# A helical minibinder against a chalcone isomerase family protein

The starting design was a 67-residue, three-helix minibinder modelled against a chalcone isomerase family protein from a Sphingobacteriaceae bacterium.

Target sequence: MIRRIKSLVLFHLLIMNLSLRSQIVVGDVKVPTVFQIEETTLILNGAGLREKYFVDLYVLALYLKVKSSDALKIMHANEHMALKFSVVTNLLTSERMKEAVDEGFTRSTNGNTAPIQNKIDQFKNAFSEELKKGDVFDFVYDSSNGTHIIKNNKLITTIQGLDFKKALFGMWLYKKASDLQDKILGK

Starting design: MSEDEREFERLFREARPILRRLEGAGKSRETIKASLRRLIRRFGSGPGATPAARRAAERMLRQLEEI

Predicted complex (target, then binder):
């Protein structure tokens, strides 16, 4: 009995140590090195801290089936991929986030948001509650089912279409707005 | 480095720890912004503040309000 108990404790400690090696730290955020979508395992392609002025805003991580540094290829690909968006400040309001989303979609669509405006509005509703430090959003593109918008491990909505996926991922991949693009590309 | 950049970096080094401490303590957005405004204004208009310190404070106040 004592020998079995010691073995179980040692096994749990070993599992805990292995789990610690499965993440990296970016801007005080623990970023998992894998992301699971049903039967598909995605790997961390890169992660970075978004700073604006003197304030750290969020950490973004990009997960792909196979590592790539080709921003446009990733943006256009119809395959499983994900973004993990981790809020690191209490200063980012719902209103400011929605404004940043509108600006981001304007950039990623070259000003042509009308064809997907209803999808953009649906996405923005995920930010209707006040953002808090520690909030985690996952934007999971499932090539068969659309983009799942998940907040703190709870599904908020699913948005159909490769057109929306291209525009969403394009916010960080189409036109460089910060050093964040290089970091999520693993550069 | 210019005098403006040096003063902004000095203000940055003062402001970031206060921001992190207040966020770690769970303070509201309004409380955090109010505390930072007071710090920034003292930096730019306190006794002995230079024109560069004032410009650095004005720059950081604009940034704070854009968040």
């Amino acid at each position: 009995m004592i020998r079995r108990i010691k073995s179980l404790v040692l096994f749990h400690l070993l599992i805990m140590n292995l789990s610690l090696r499965s993440q990296i730290v970016v801007g005080d955020v623990k970023v998992p090195t894998v992301f699971q979508i049903e039967e598909t395992t995605l790997i961390l392609n890169g992660a970075g801290l978004r700073e604006k002025y003197f304030v750290d805003l969020y950490v973004l991580a990009l997960y792909l089936k196979v590592k790539s540094s080709d921003a446009l290829k990733i943006m256009h690909a119809n395959e499983h991929m994900a973004l993990k968006f981790s809020v690191v400040t209490n200063l980012l309001t719902s209103e400011r986030m929605k404004e940043a989303v509108d600006e981001g979609f304007t950039r990623s669509t070259n000003g042509n948001t009308a064809p997907i405006q209803n999808k953009i509005d649906q996405f923005k509703n995920a930010f209707s509650e006040e953002l808090k430090k520690g909030d985690v959003f996952d934007f999971v593109y499932d090539s068969s089912n659309g983009t799942h918008i998940i907040k703190n491990n709870k599904l908020i909505t699913t948005i159909q279409g490769l057109d929306f996926k291209k525009a969403l991922f394009g916010m960080w991949l189409y036109k460089k707005a910060s050093d964040l693009q290089d970091k999520i590309l693993g550069k | 480095m210019s005098e403006d950049e040096r003063e902004f970096e000095r203000l940055f080094r003062e402001a970031r720890p206060i921001l992190r401490r207040l966020e770690g303590a769970g303070k509201s957005r309004e409380t955090i912004k109010a505390s930072l405004r007071r710090l920034i204004r003292r930096f730019g208009s306190g006794p002995g503040a230079t024109p560069a310190a004032r410009r650095a404070a004005e720059r950081m106040l604009r940034q704070l309000e854009e968040i």

The binder gathered F12, L36, M60, Q63 and L64 around target F54, and L19, R29, I32 and I67 around target L91, both loop residues. Binder R16 and R20 formed salt bridges with target D56, while the binder's C-terminal end met target Y53 and R96. All structures and effects described here were computed rather than measured.

Each variant carried one replacement in its parent, the best binder design up to that point.

## 1. R to K at position 16

Replacing R with K at position 16 was predicted to loosen binding. Arginine had hydrogen-bonded to the backbone of target F54 and paired with target D56. The variant could not be placed reliably, leaving lysine's contacts unknown.

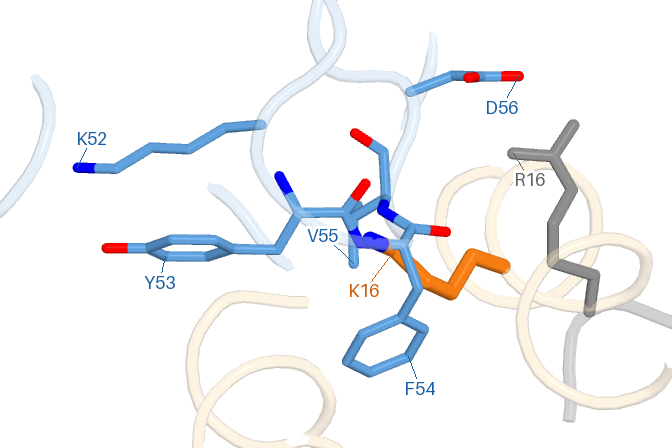
R (gray) to K (orange) at position 16, overlaid on the parent's pose, with target residues K52 to D56 in blue. These views use one predicted model apiece and draw its polar contacts as dashes; the text follows the consensus of the predictions, so the two can differ.

## 2. F to Y at position 8

The computed effect of F to Y at position 8 was strongly favorable, and this variant became the parent. Phenylalanine had made no steady target contact, and tyrosine only grazed target F54. New packing appeared elsewhere: binder R16 and L19 against target F54, and binder I67 against target Y53. The benefit may therefore have been indirect, through better seating of other side chains.

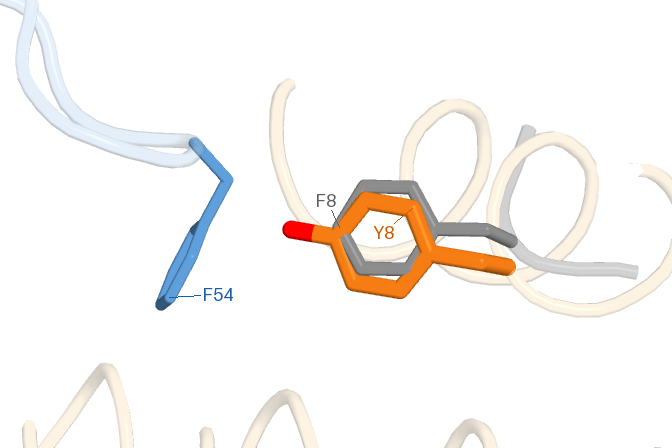
F to Y at position 8, with target F54.

## 3. L to Y at position 19

Modelled with the target, the variant with L to Y at position 19 seemed about equal to the parent and was not kept. Tyrosine preserved leucine's packing against target F54, V55 and L91, adding hydrogen bonds to target T89 and the D56 backbone. Binder R16 and L64, however, stopped packing against target F54, which may have cancelled the gain.

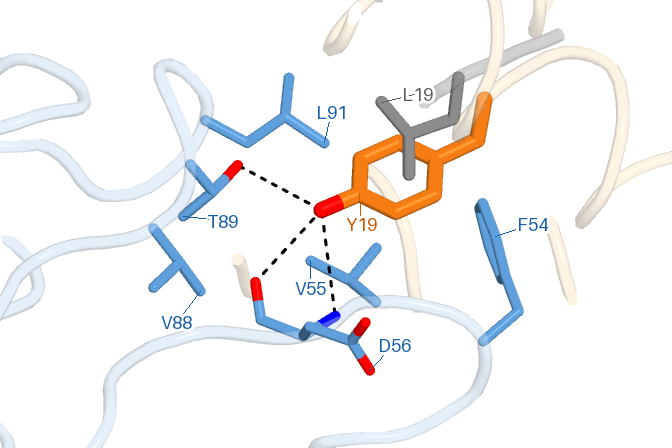
L to Y at position 19, with target F54, V55, D56, T89 and L91.

## 4. L to F at position 64

With L to F at position 64, predicted affinity fell behind the parent's. Both side chains lay against target F54 and L91. Binder A15 gained contact with target F54, while binder R29 lost its packing against target L91, suggesting that the larger ring shifted the fit.

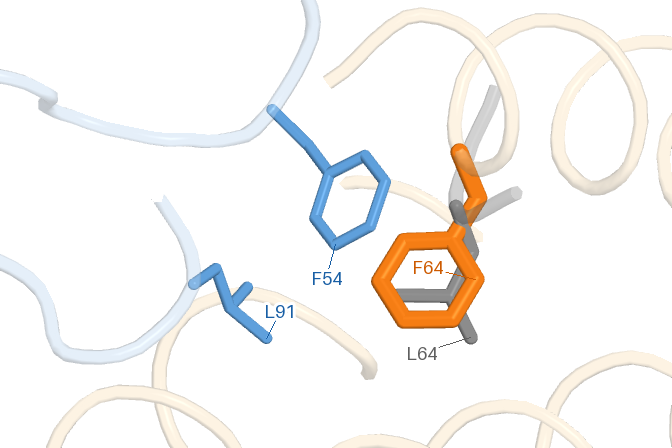
L to F at position 64, with target F54 and L91.

## 5. M to Q at position 60

Affinity after M to Q at position 60 was estimated to be far lower than the parent's. Methionine had rested against target F54, and the variant gave no dependable binding arrangement. Glutamine is similar in length, so its polar amide was plausibly the difficulty in this nonpolar cluster.

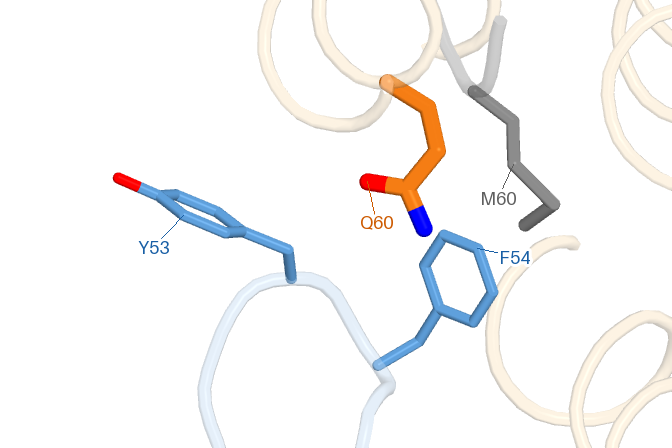
M to Q at position 60, with target Y53 and F54.

## 6. Q to R at position 63

Replacing Q with R at position 63 was expected to give a much looser binder. Glutamine had lain against target Y53 and F54, whereas the variant's placement was uncertain. A longer, charged side chain may have been hard to accommodate beside these rings.

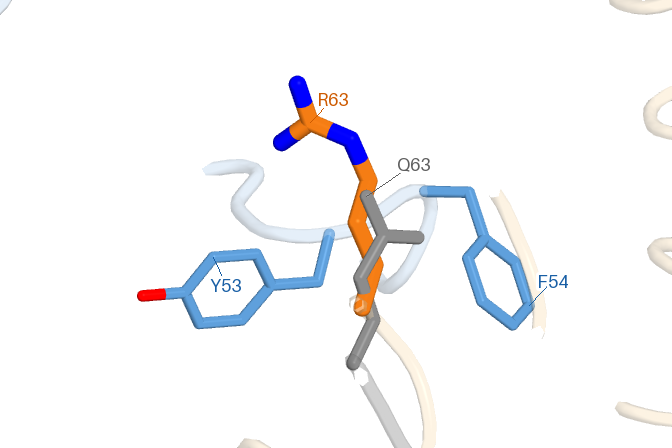
Q to R at position 63, with target Y53 and F54.

## 7. Q to H at position 63

The predicted effect of Q to H at position 63 was unfavorable. Histidine met target Y53 and F54 as glutamine had, so the contacts did not explain the loss.

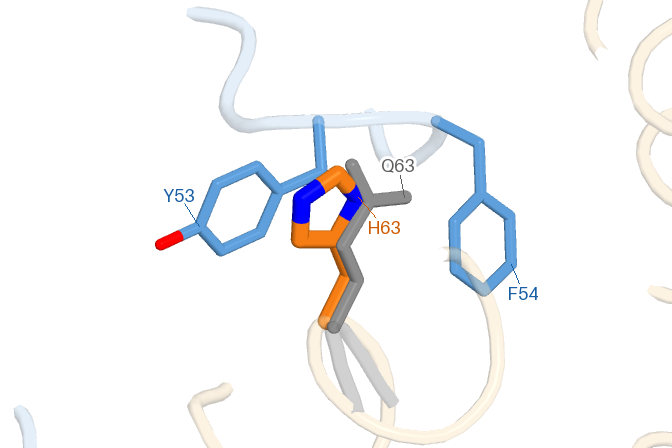
Q to H at position 63, with target Y53 and F54.

## 8. R to F at position 29

In the modelled complex, R to F at position 29 gave a seemingly much weaker binder. The parent's arginine packed against target N90, L91 and T93, hydrogen-bonded to the target backbone at N90 and L131, and formed a salt bridge with target E130. Phenylalanine retained only the packing with L91 and T93. Binder R16 and L19 also lost packing against target F54, although binder I67 gained it. Much of the cost probably lay in the polar network, which a hydrocarbon ring cannot supply.

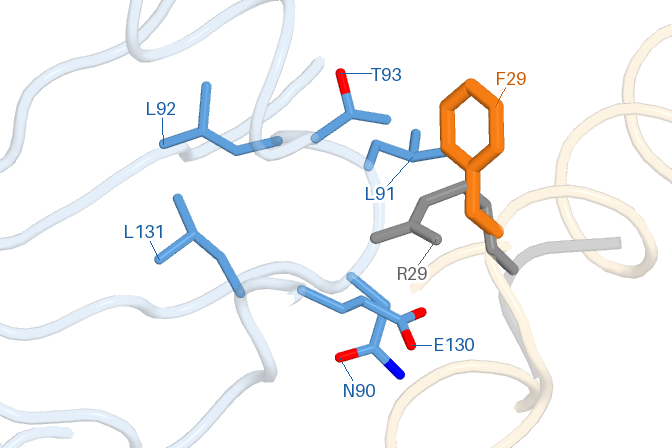
R to F at position 29, with target N90, L91, T93, E130 and L131.

## 9. R to K at position 16

In the parent carrying Y8, R to K at position 16 came out about even in predicted affinity and was not adopted. Lysine gave up arginine's hydrogen bond and packing with target F54 but paired with target E51 as well as D56. The added salt bridge may have offset these losses and two others: binder R20 with target D56, and binder L64 with target F54.

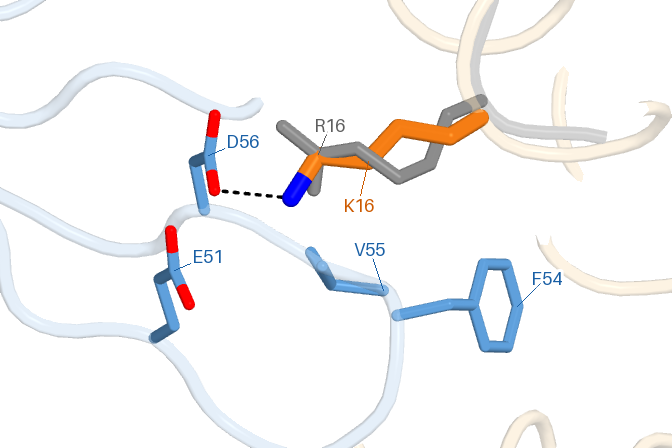
R to K at position 16, with target E51, F54, V55 and D56.

## 10. R to N at position 16

Estimated affinity with R to N at position 16 was lower than the parent's. Short, neutral asparagine merely brushed target F54, and losing the backbone hydrogen bond there and the salt bridge to target D56 probably accounted for the decline.

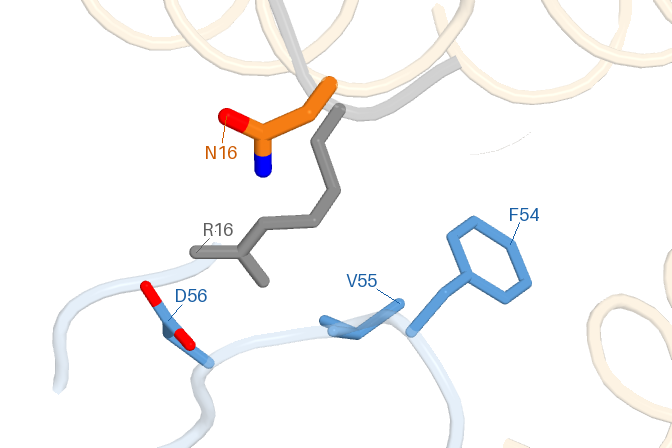
R to N at position 16, with target F54, V55 and D56.

## 11. T to E at position 31

Replacing T with E at position 31 was predicted to tighten binding, and the variant, carrying Y8 and E31, became the parent. Neither threonine nor glutamate steadily touched the target from this site in helix 2, so direct contacts offered no explanation. Glutamate generally suits helices better and may have steadied the one bearing binder R29 and I32.

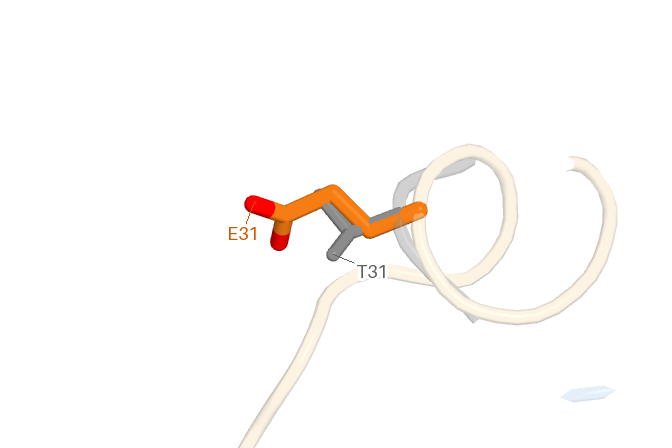
T to E at position 31, with no target residue near enough to be drawn.

## 12. E to L at position 66

The computed effect of E to L at position 66 was unfavorable. Leucine kept the packing against target Y53 but lost glutamate's hydrogen bond to it, along with a backbone hydrogen bond to target R96. Binder R29 also lost a hydrogen bond to the backbone of target L92. Packing alone apparently did not suffice here.

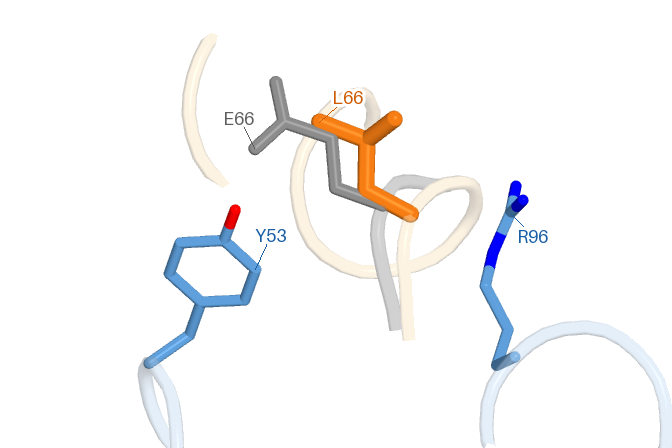
E to L at position 66, with target Y53 and R96.

## 13. E to Y at position 66

The variant with E to Y at position 66 seemed a weaker binder when modelled. Tyrosine only skimmed target K52, Y53 and R96, reproducing neither glutamate's packing nor its hydrogen bonds. Its bulky ring perhaps could not place the hydroxyl where the carboxylate had been.

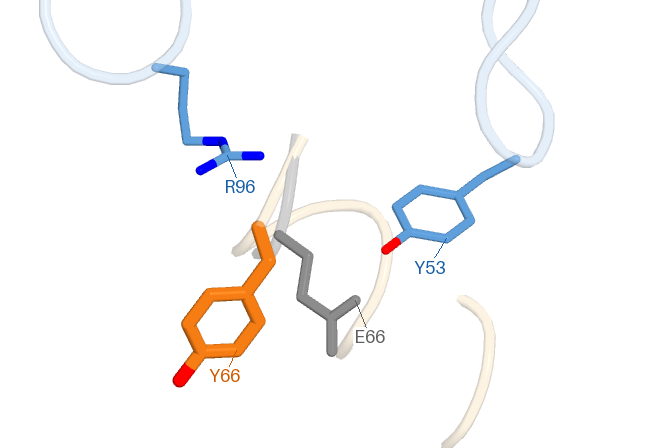
E to Y at position 66, with target Y53 and R96.

## 14. E to L at position 65

With E to L at position 65, predicted affinity trailed the parent's. The hydrogen bond to target R96 survived, being made by the binder's backbone. Neighboring binder L64 lost its packing against target F54, a possible indirect cause.

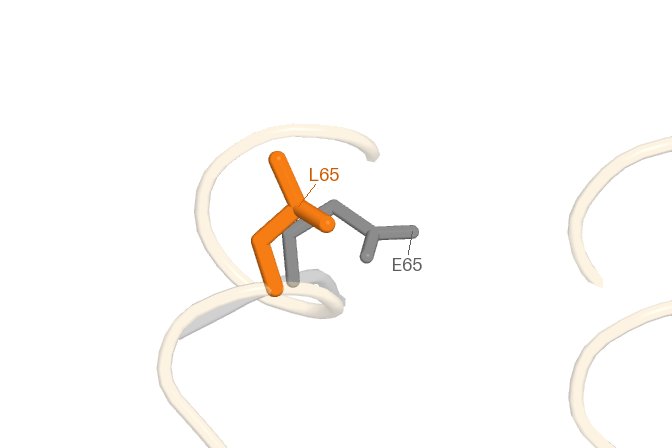
E to L at position 65, with no target residue near enough to be drawn.

## 15. I to V at position 32

Affinity after I to V at position 32 was estimated to be below the parent's. Valine still met target L91, but binder R29 lost its hydrogen bond to the backbone of target L92. The smaller side chain may have supported this target loop less well.

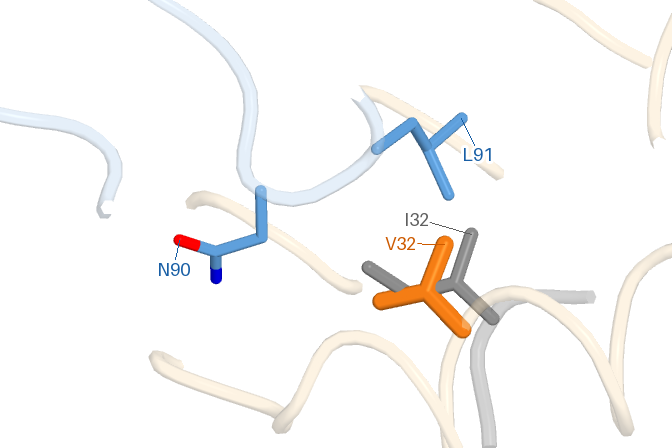
I to V at position 32, with target N90 and L91.

## 16. R to G at position 16

Replacing R with G at position 16 was predicted to loosen binding greatly. Glycine kept none of arginine's contacts with target F54 and D56. Binder R20 also parted from target D56 and binder L64 from target F54, although binder A15 now met that ring. Glycine's flexibility may have compounded the losses by weakening helix 1.

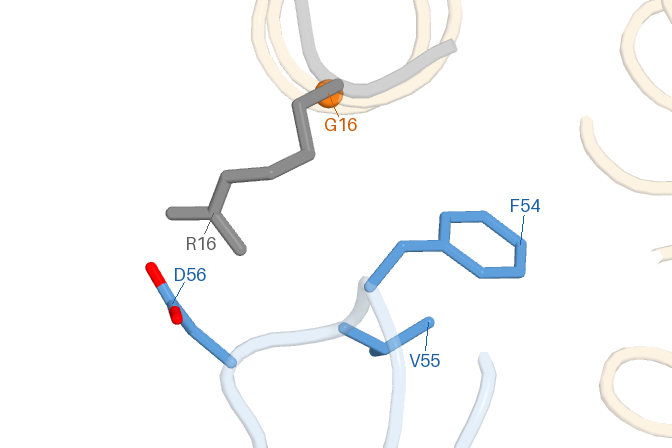
R to G at position 16, with target F54, V55 and D56.

## 17. R to K at position 16

In the parent carrying Y8 and E31, R to K at position 16 had essentially no computed effect and was not kept. Lysine lost the packing against target F54 but retained the hydrogen bond to its backbone and the salt bridge with target D56, which apparently sufficed.

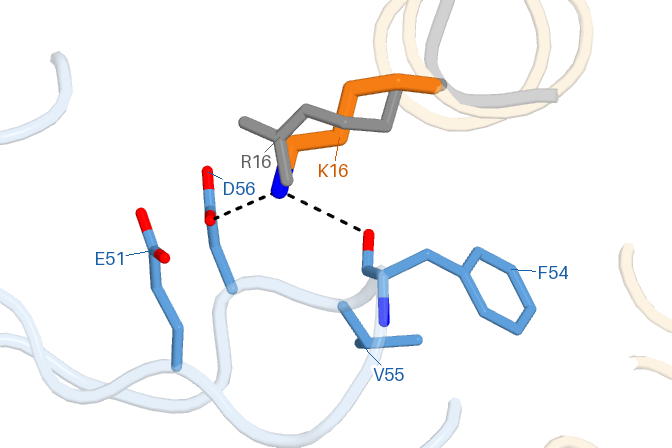
R to K at position 16, with target E51, F54, V55 and D56.

## 18. I to V at position 67

As modelled, the variant with I to V at position 67 bound about as well as the parent, which was retained. Valine lost a backbone hydrogen bond to target R96 but still nestled against target Y53, V55 and L91, suggesting that nonpolar contact mattered more at this terminal position.

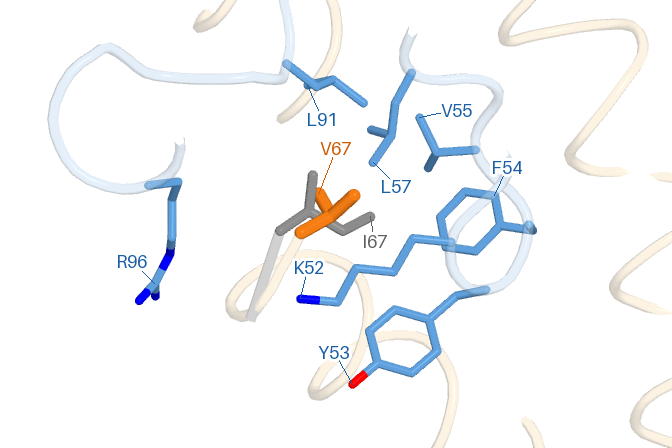
I to V at position 67, with target Y53, V55, L91 and R96.

## The resulting design

The best design combined F to Y at position 8 with T to E at position 31. Its interface was modelled with confidence, and it was predicted to bind far better than the starting design.

Final sequence: MSEDEREYERLFREARPILRRLEGAGKSREEIKASLRRLIRRFGSGPGATPAARRAAERMLRQLEEI

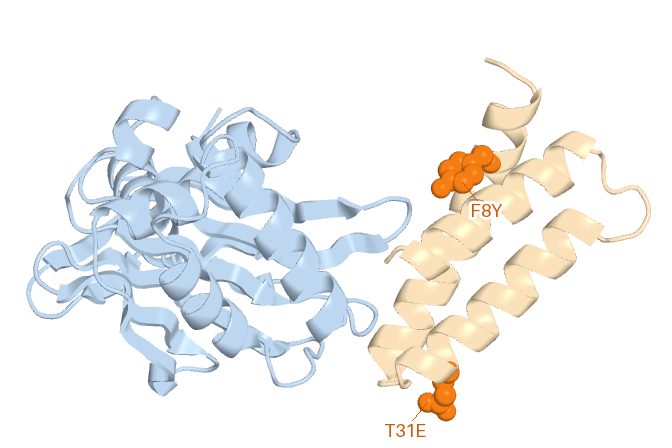
The whole final complex, with the target pale blue, the binder pale orange and the changed side chains, Y8 and E31, as orange spheres.

## What the target wants from a binder

The predictions favored nonpolar cover for target F54 and L91, supplied by binder F12, L19, I32, L36, M60, L64 and I67. Size tolerance depended on the site: tyrosine at 19 and valine at 67 were neutral, whereas phenylalanine at 64 and valine at 32 were unfavorable.

Around this core they favored specific polar partners: arginine at binder position 29 for target E130 and the nearby loop backbones, and glutamine at 63 and glutamate at 66 beside target Y53. Binder position 16 called for a long, positive side chain facing target D56, with arginine the safer choice, since lysine matched it only in parents carrying Y8. Tyrosine at 8 and glutamate at 31 and 65 were preferred despite little or no side-chain contact with the target.

The replacements predicted to be most costly, and so the first to avoid, were glutamine at 60, arginine at 63, phenylalanine at 29 and glycine at 16.